# Tuning a nanobody against a grass HMA domain

The target, an HMA domain-containing protein from the grass family (Poaceae), is represented by this sequence: MLQQKIVIQLSMSCDKSRSKALTLAARAAGVTSMGITGDGRDQLEVVGDGVDPVCLVSCLRKKLGHAQII

The starting binder is a nanobody (VHH): QVQLVESGGGLVQPGGSLRLSCVASGFTLSSYAMNWFRQAPGKEREFVAGVNDNSGKTYYADSVKGRFTVSRDDAKNTVYLQMNSLKPEDTGVYYCKRNARSPAGNLWGQGTQVTVSS

The predicted pose of the binder on its target:
């Protein structure tokens, strides 16, 4: 089974923005694991199967501003 | 038929502890990643803690890390949330959610109220 790993760079890294990022990821279909990564704790890592990365990034941009898949 | 039922909520003083349970009916819990969310009045539902379906790996929101522990007991078809060192900010309705590969397979419980107040 092919497993997706998607890492998204966020423009902000505060407690509120990380909470919103995790909330959006945890509601997304197909997500089986997630976390905050990166030296600045500013990257959302999502693991899953059947995840729509374009939709996820679009939702993140609406709530948090800049977001970019890396 | 297919449902999640949360229990264990209540009124507790700051610094206290509660253990929430989420009992699954009509399906086998072990096949799914399970997440806890909470919602305070006037706010959006936010992620609290989760446990995946394969390795039992757990993950937590920053605001609860070190204070809350999520676990699963697949023999009892139940997910638990142990909440320690409770703060007034933890007040809200706590929901258990089954994650699925499609929106049609997502399932929410009806919630259990947690109130942290002196």
């Amino acid at each position: 089974m092919l497993q997706q790993k998607i890492v998204i760079q966020l423009s902000m890294s505060c407690d509120k923005s990380r909470s919103k990022a995790l909330t959006l990821a945890a509601r997304a279909a197909g997500v089986t694991s997630m976390g905050i990564t990166g030296d600045g704790r500013d990257q959302l890592e999502v693991v899953g199967d059947g995840v729509d990365p374009v939709c996820l990034v679009s939702c993140l941009r609406k709530k948090l501003g800049h977001a970019q898949i890396i | 038929q297919v449902q999640l039922v949360e229990s264990g909520g209540g009124l507790v003083q700051p610094g206290g502890s509660l253990r929430l349970s989420c009992v699954a009916s009509g399906f086998t819990l072990s096949s799914y990643a399970m997440n806890w969310f909470r919602q305070a009045p006037g706010k959006e539902r936010e992620f609290v803690a989760g446990v995946n379906d394969n390795s039992g790996k757990t993950y937590y929101a920053d605001s609860v890390k070190g204070r809350f522990t999520v676990s699963r007991d697949d023999a009892k078809n139940t997910v638990y949330l142990q909440m320690n060192s409770l703060k007034p900010e933890d007040t809200g309705v706590y929901y258990c959610k089954r994650n699925a590969r499609s929106p049609a397979g997502n399932l929410w419980g009806q919630g259990t109220q947690v109130t942290v107040s002196s």

The site spans a helical stretch of the target from Asp15 to Arg27, a loop from Ala29 to Val31, a strand from Thr32 to Met34, and Arg41 in another loop. At the start, the binder's framework residues Phe37 and Phe47 lie against the helix, and its Asp62 forms salt bridges with target Arg18 and Arg41. The binder's CDR3 loop follows the target's short loop, while CDR2 meets the strand.

Residues are numbered sequentially along each chain, not by an antibody scheme. All structures here are computed, as is every verdict on whether a mutation strengthens, weakens or maintains binding; nothing is measured. Each mutant is built from, and compared with, the best design so far, called the incumbent.

## 1. N35D

Binder Asn35, in CDR1, only grazes target Ala26. What happens when its amide becomes a carboxylate?

Prediction: The mutant ranks far worse and is discarded. No reliable bound arrangement emerges. Since the size hardly changes, the likely cost is placing a charge near a nonpolar part of the target.

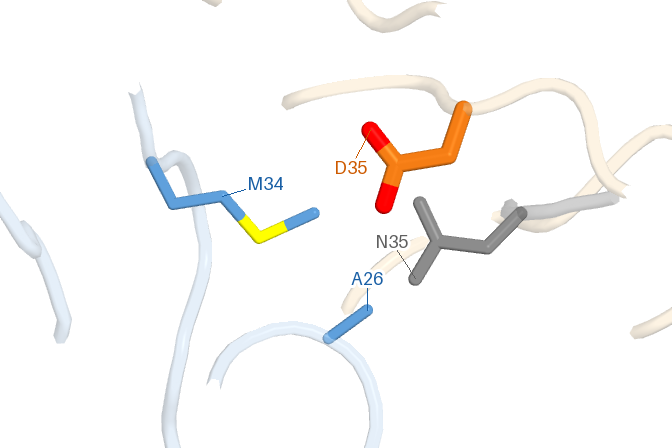
N35D beside target Ala26 and Met34, with the old side chain in gray, the new one in orange and target residues in blue. The close-ups each come from a single predicted structure, whose polar contacts are dashed; the text follows the consensus of the predictions, so the two can differ.

## 2. N99R

In CDR3, binder Asn99 hydrogen-bonds to the backbone of target Ala26 and Val31. How does a long, positive arginine fare here?

Prediction: N99R is expected to destabilize the complex, so Asn99 stays. The binder's placement becomes uncertain. Arginine can donate hydrogen bonds, but may be too long for a spot so close to the target backbone.

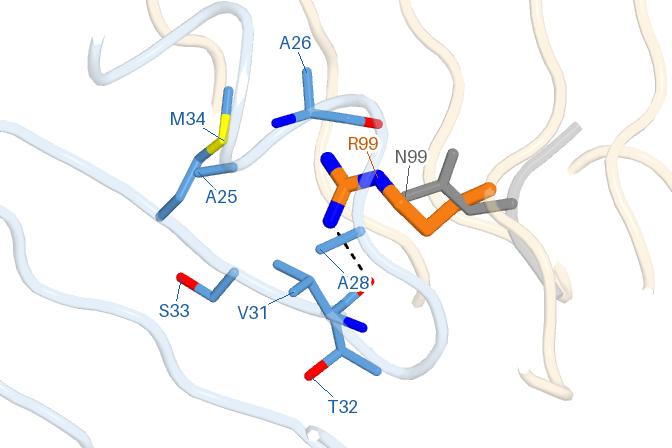
N99R among target residues including Ala26, Val31 and Thr32.

## 3. N52R

Binder Asn52, in CDR2, makes slight contact with target Thr32. What does arginine do at this position?

Prediction: The ranking is about the same, and the incumbent stands. Arg52 reaches target Gln3 with a hydrogen bond, whose benefit may be offset by the cost of restraining a flexible side chain.

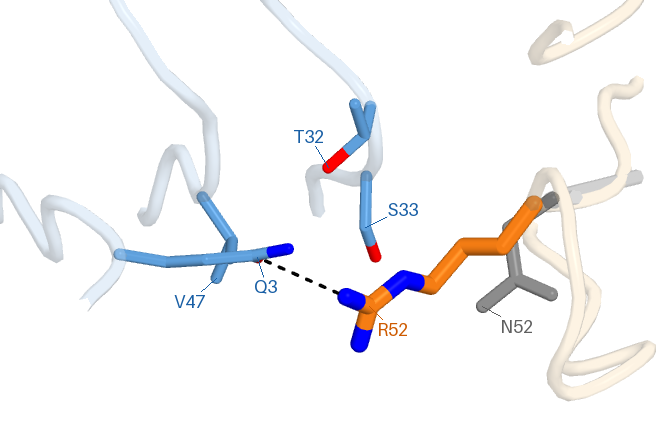
N52R with target Gln3, Thr32, Ser33 and Val47.

## 4. P103K

Binder Pro103, in CDR3, rests against target Ala29. What follows from exchanging its rigid ring for lysine?

Prediction: The mutant ranks roughly level and is not adopted. Lys103 only brushes target Ala29, which suggests that the proline's closer contact contributes little.

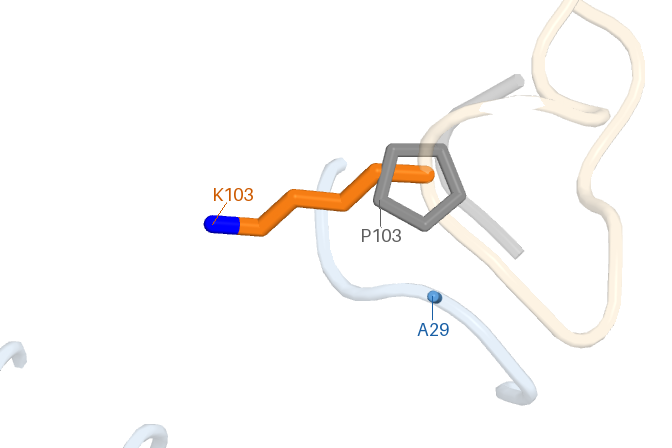
P103K next to target Ala29.

## 5. S102T

The neighboring binder residue, Ser102, is just within reach of target Ala29. Does threonine's extra methyl group matter?

Prediction: There is little change in rank, and serine remains. Thr102 has the same marginal contact, so the methyl apparently finds no new surface to cover.

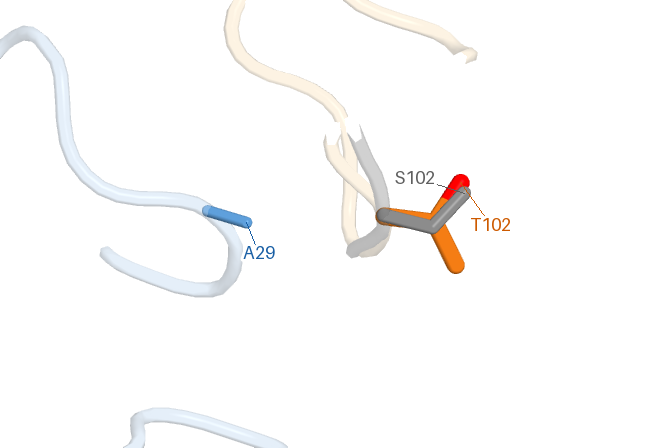
S102T next to target Ala29.

## 6. N99Y

Binder Asn99 still bonds to the target backbone at Ala26 and Val31. What if it becomes an aromatic tyrosine?

Prediction: This mutant ranks worse and is set aside. It has no dependable bound model to inspect, but as with arginine, the side chain is probably too large to reproduce asparagine's short-range bonds.

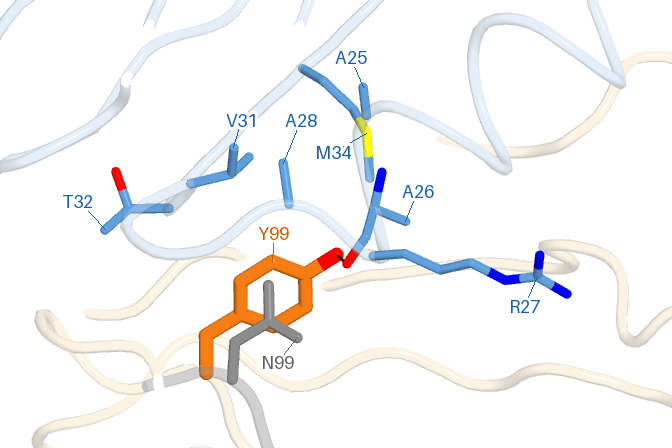
N99Y among target residues including Ala26, Arg27, Val31 and Thr32.

## 7. Y59D

Binder Tyr59, in CDR2, lies across target Ser33 and Met34. How does the complex respond to a small, acidic aspartate?

Prediction: Y59D ranks worse, leaving the incumbent in place. The mutant cannot be positioned with confidence. A short, charged side chain is plausibly a poor substitute for a ring against methionine.

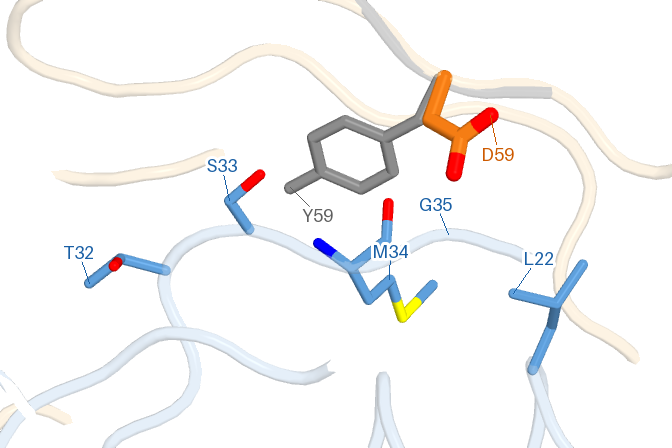
Y59D overlaid on the incumbent's pose, near target Leu22 and Thr32 through Gly35.

## 8. N106E

Binder Asn106, in CDR3, has a glancing contact with target Arg27. What is the effect of a longer, negative glutamate?

Prediction: N106E is predicted to stabilize the complex greatly, and this mutant becomes the incumbent. Glu106 forms a salt bridge with target Arg27, the likeliest source of the gain. Elsewhere, binder Tyr59 now touches target Thr32 and hydrogen-bonds to its backbone, and binder Ala100 settles against target Ala29. Binder Asn99 loses its bond to target Ala26.

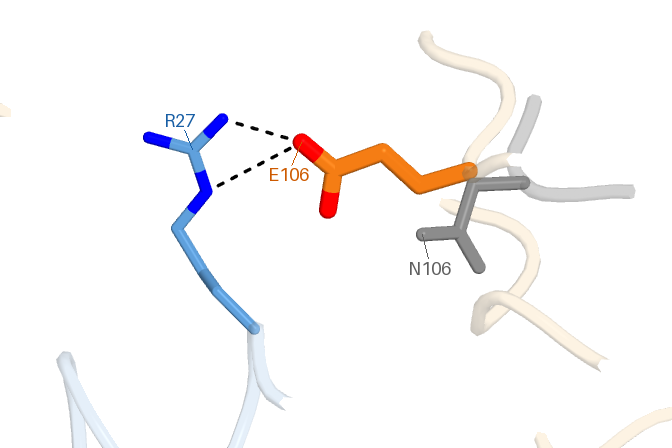
N106E with target Arg27.

## 9. P103A

With Glu106 present, binder Pro103 has no persistent contact with the target. What does trimming it to alanine do?

Prediction: The rank barely moves, and proline is retained. Ala103 makes no lasting contact either. Together with the lysine result, this suggests a tolerant position.

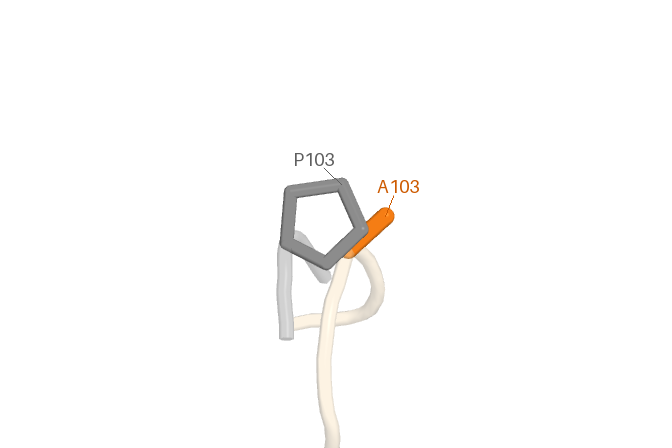
P103A, with no target residue near enough to be drawn.

## 10. N99Y

Binder Asn99 now bonds to the target backbone only at Val31. How does tyrosine fare in this background?

Prediction: It ranks far worse and is dropped. Tyr99 lies against target Gly30, Val31 and Thr32, but the backbone bond disappears, as does the contact of binder Ala100 with target Ala29. Salt bridges appear from binder Glu44 to target Lys63 and from binder Arg101 to target Asp49. They apparently cannot make up for a disturbed CDR3 fit.

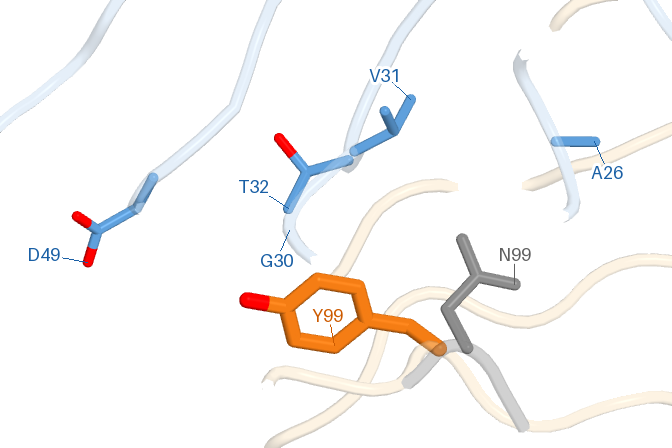
N99Y with target Ala26, Gly30, Val31, Thr32 and Asp49.

## 11. Y59R

Binder Tyr59 covers target Thr32, Ser33 and Met34 and hydrogen-bonds to the backbone of the first. What happens with arginine in its place?

Prediction: A large destabilization is predicted, so tyrosine stays. Arg59 keeps only the contact with target Met34, and binder Ala100 leaves target Ala29. Gains elsewhere, including a restored bond from binder Asn99 to target Ala26, do not compensate. The strand seems to suit a flat ring better than a flexible, charged chain.

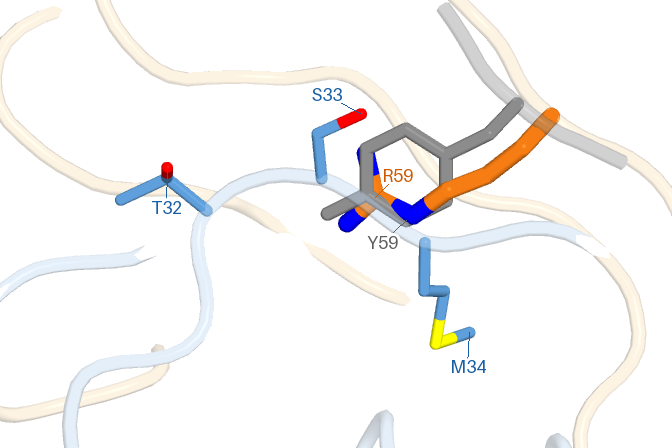
Y59R with target Thr32, Ser33 and Met34.

## 12. N52Q

In the incumbent, binder Asn52 sits against target Thr32. What comes of extending its amide by one methylene group?

Prediction: The mutant ranks far worse and is not kept. Gln52 shifts to target Ser33, while binder Tyr59 loses its hydrogen bond and its contacts with target Thr32 and Ser33. The longer side chain may be displacing its neighbor from the strand.

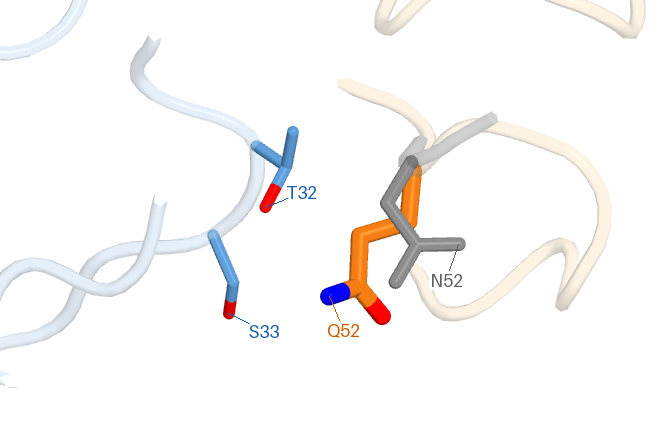
N52Q with target Thr32 and Ser33.

## 13. Y59F

Binder Tyr59 both covers target Thr32 through Met34 and hydrogen-bonds to that strand's backbone. What happens when its hydroxyl is removed?

Prediction: Y59F ranks better, making Y59F+N106E the incumbent. Phe59 covers the same residues without the hydrogen bond. The ring probably does the useful work, and the hydroxyl's bond may not repay the cost of taking it out of water.

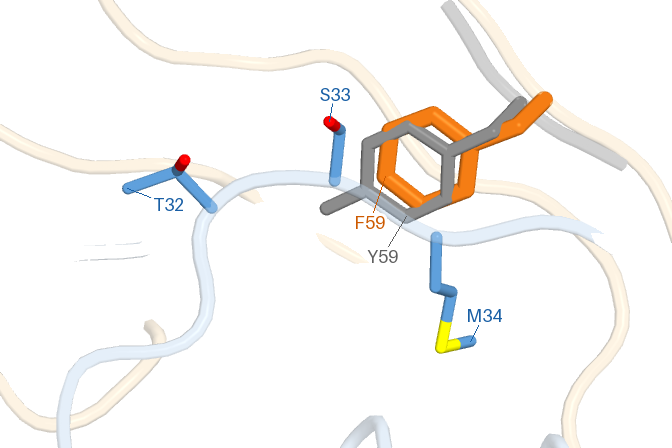
Y59F with target Thr32, Ser33 and Met34.

## 14. D53S

Binder Asp53, in CDR2, only skims target Thr32. How does a small, neutral serine compare?

Prediction: D53S is predicted to destabilize the complex sharply, and aspartate stays. Ser53 has no consistent target contact, but so small a loss does not explain the result. Aspartate might help shape the loop or supply a useful charge.

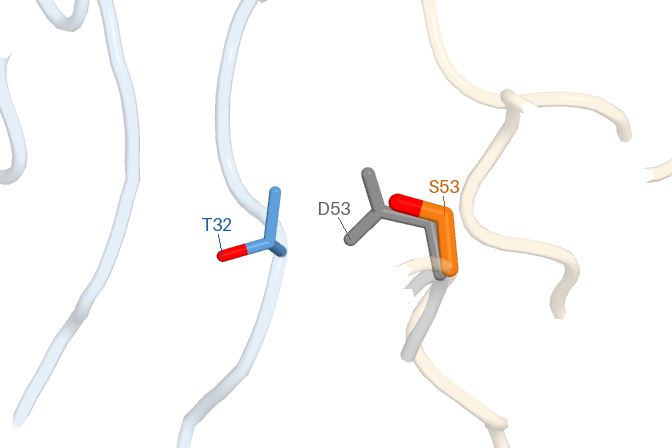
D53S near target Thr32.

## 15. F59L

Binder Phe59 spans target Thr32, Ser33 and Met34. What does leucine, hydrophobic but branched, do here?

Prediction: It ranks far worse, and the incumbent holds. Leu59 contacts target Met34 and Gly35, leaving target Ser33 and Thr32 to binder Asn52 and Asp53. Binder Glu46 also loses a hydrogen bond to target Ser19. Hydrophobicity alone seems insufficient without the ring's breadth.

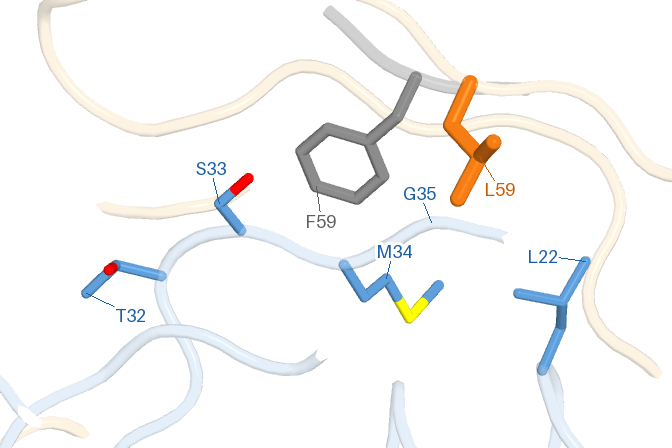
F59L with target Leu22 and Thr32 through Gly35.

## 16. D53Y

Binder Asp53 remains at the fringe of target Thr32. What if it becomes a large tyrosine?

Prediction: This mutant ranks far worse and is rejected. Tyr53 makes fuller contact with target Thr32, so the contacts do not account for the drop. Both a smaller and a larger neutral residue lose, which points to a role for the carboxylate itself.

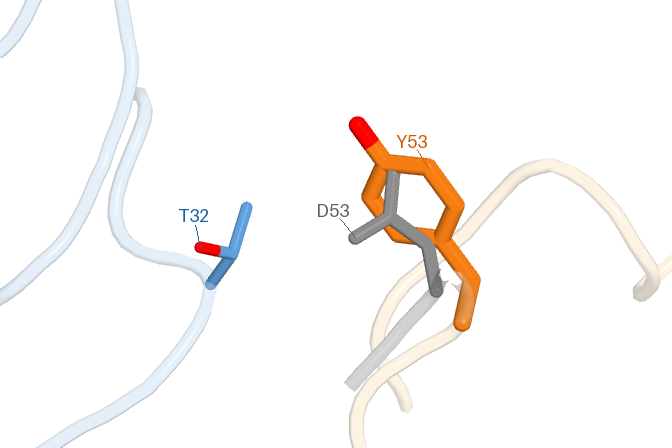
D53Y near target Thr32.

## 17. N35W

Binder Asn35 scarcely meets target Ala26. How does tryptophan, the largest side chain, behave there?

Prediction: Strong destabilization is expected, so asparagine is kept. Trp35 hydrogen-bonds to the backbone of target Ala26 and presses against target Ala26 and Val31, but binder Ala100 loses contact with target Ala29. The added bulk may push CDR3 out of position.

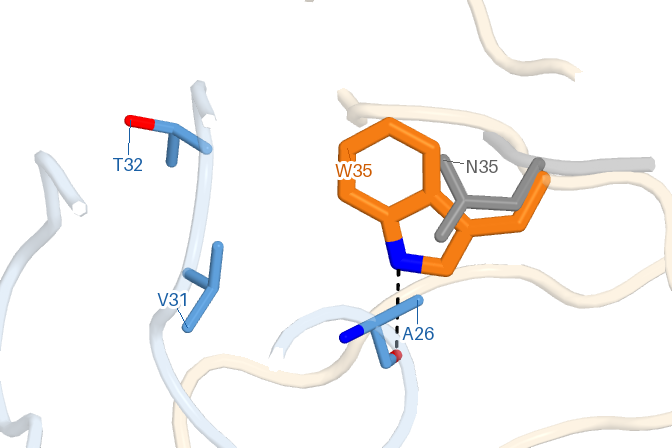
N35W with target Ala26, Val31 and Thr32.

## 18. F59M

Binder Phe59 still lies along target Thr32 through Met34. What is the result with a flexible, unbranched methionine?

Prediction: F59M ranks worse, though less severely than leucine, and Phe59 remains. Met59 reaches target Ser33 and Met34 but not Thr32, and binder Ala100 slips off target Ala29. Methionine probably imitates the ring's surface only in part.

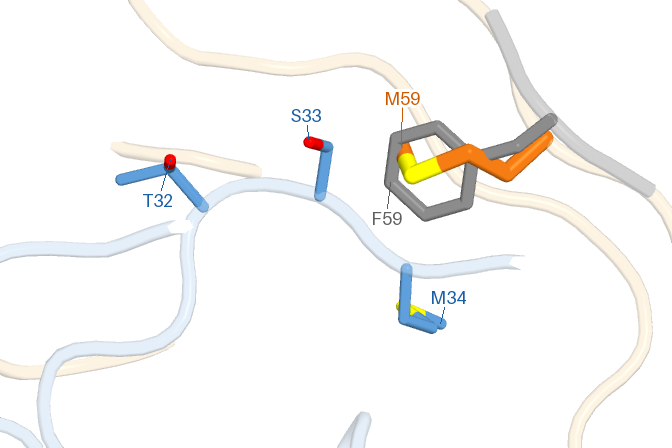
F59M with target Thr32, Ser33 and Met34.

## 19. N52D

Binder Asn52 rests on target Thr32. What happens with aspartate, similar in size but negative?

Prediction: N52D is predicted to stabilize the complex and joins the incumbent. Asp52 touches target Thr32 and Ser33 only lightly, so direct contacts do not explain the gain. Its charge may favor the loop's conformation or the wider electrostatics, without adding bulk near binder Phe59.

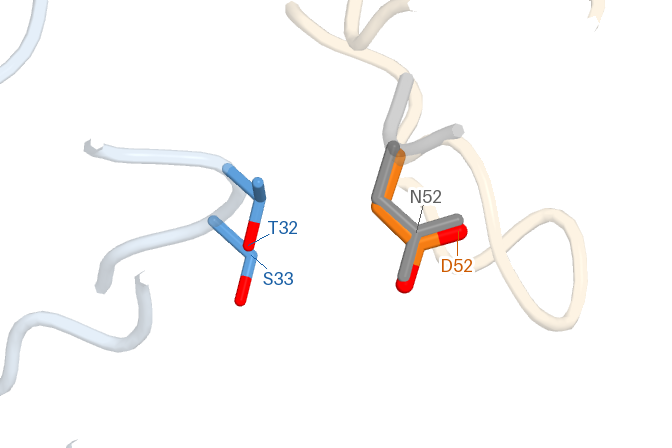
N52D with target Thr32 and Ser33.

## The resulting design

The best design, N52D+Y59F+N106E, ranks far better than the start and has a confidently predicted interface.

Its sequence is: QVQLVESGGGLVQPGGSLRLSCVASGFTLSSYAMNWFRQAPGKEREFVAGVDDNSGKTFYADSVKGRFTVSRDDAKNTVYLQMNSLKPEDTGVYYCKRNARSPAGELWGQGTQVTVSS

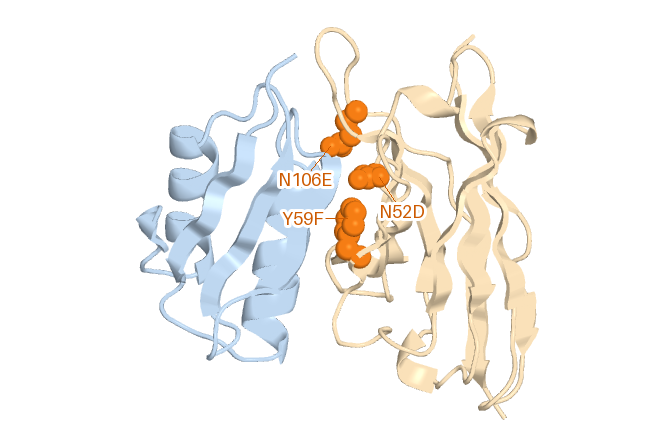
The whole final complex, with the target in pale blue, the binder in pale orange and the side chains of N52D+Y59F+N106E as orange spheres.

## What this target wants from a binder

The predictions favor acidic partners for the target's arginines. Binder Glu106, paired with target Arg27, gives the largest predicted gain, and binder Asp62 bridges to target Arg18 and Arg41.

Along the target helix, the model places aromatic framework residues: binder Phe47 against target Leu22, Thr23 and Ala26, binder Phe37 against target Ala26 and Arg27, and binder Trp108 against target Arg27. Binder Glu46 and Lys97 add hydrogen bonds to target Ser19 and the Ala26 backbone, respectively. These binder positions, like Asp62, are not mutated here, so their value is inferred from contacts alone.

At the target strand, the predictions favor an aromatic ring at binder position 59, with phenylalanine ahead of tyrosine, and aspartates at binder positions 52 and 53. At the target loop, they favor a close approach, with compact binder Asn99 bonded to the backbone of target Val31 and binder Ala100 against target Ala29 and Gly30. Binder positions 102 and 103 tolerate the substitutions tried.

On the binder, the predictions argue against bulk at 99, aspartate or tryptophan in place of Asn35, charged or aliphatic side chains at 59, glutamine at 52, and serine or tyrosine at 53. An added contact is no reason by itself to keep a mutation, especially if it disturbs the ring on the target's strand or CDR3 on its loop.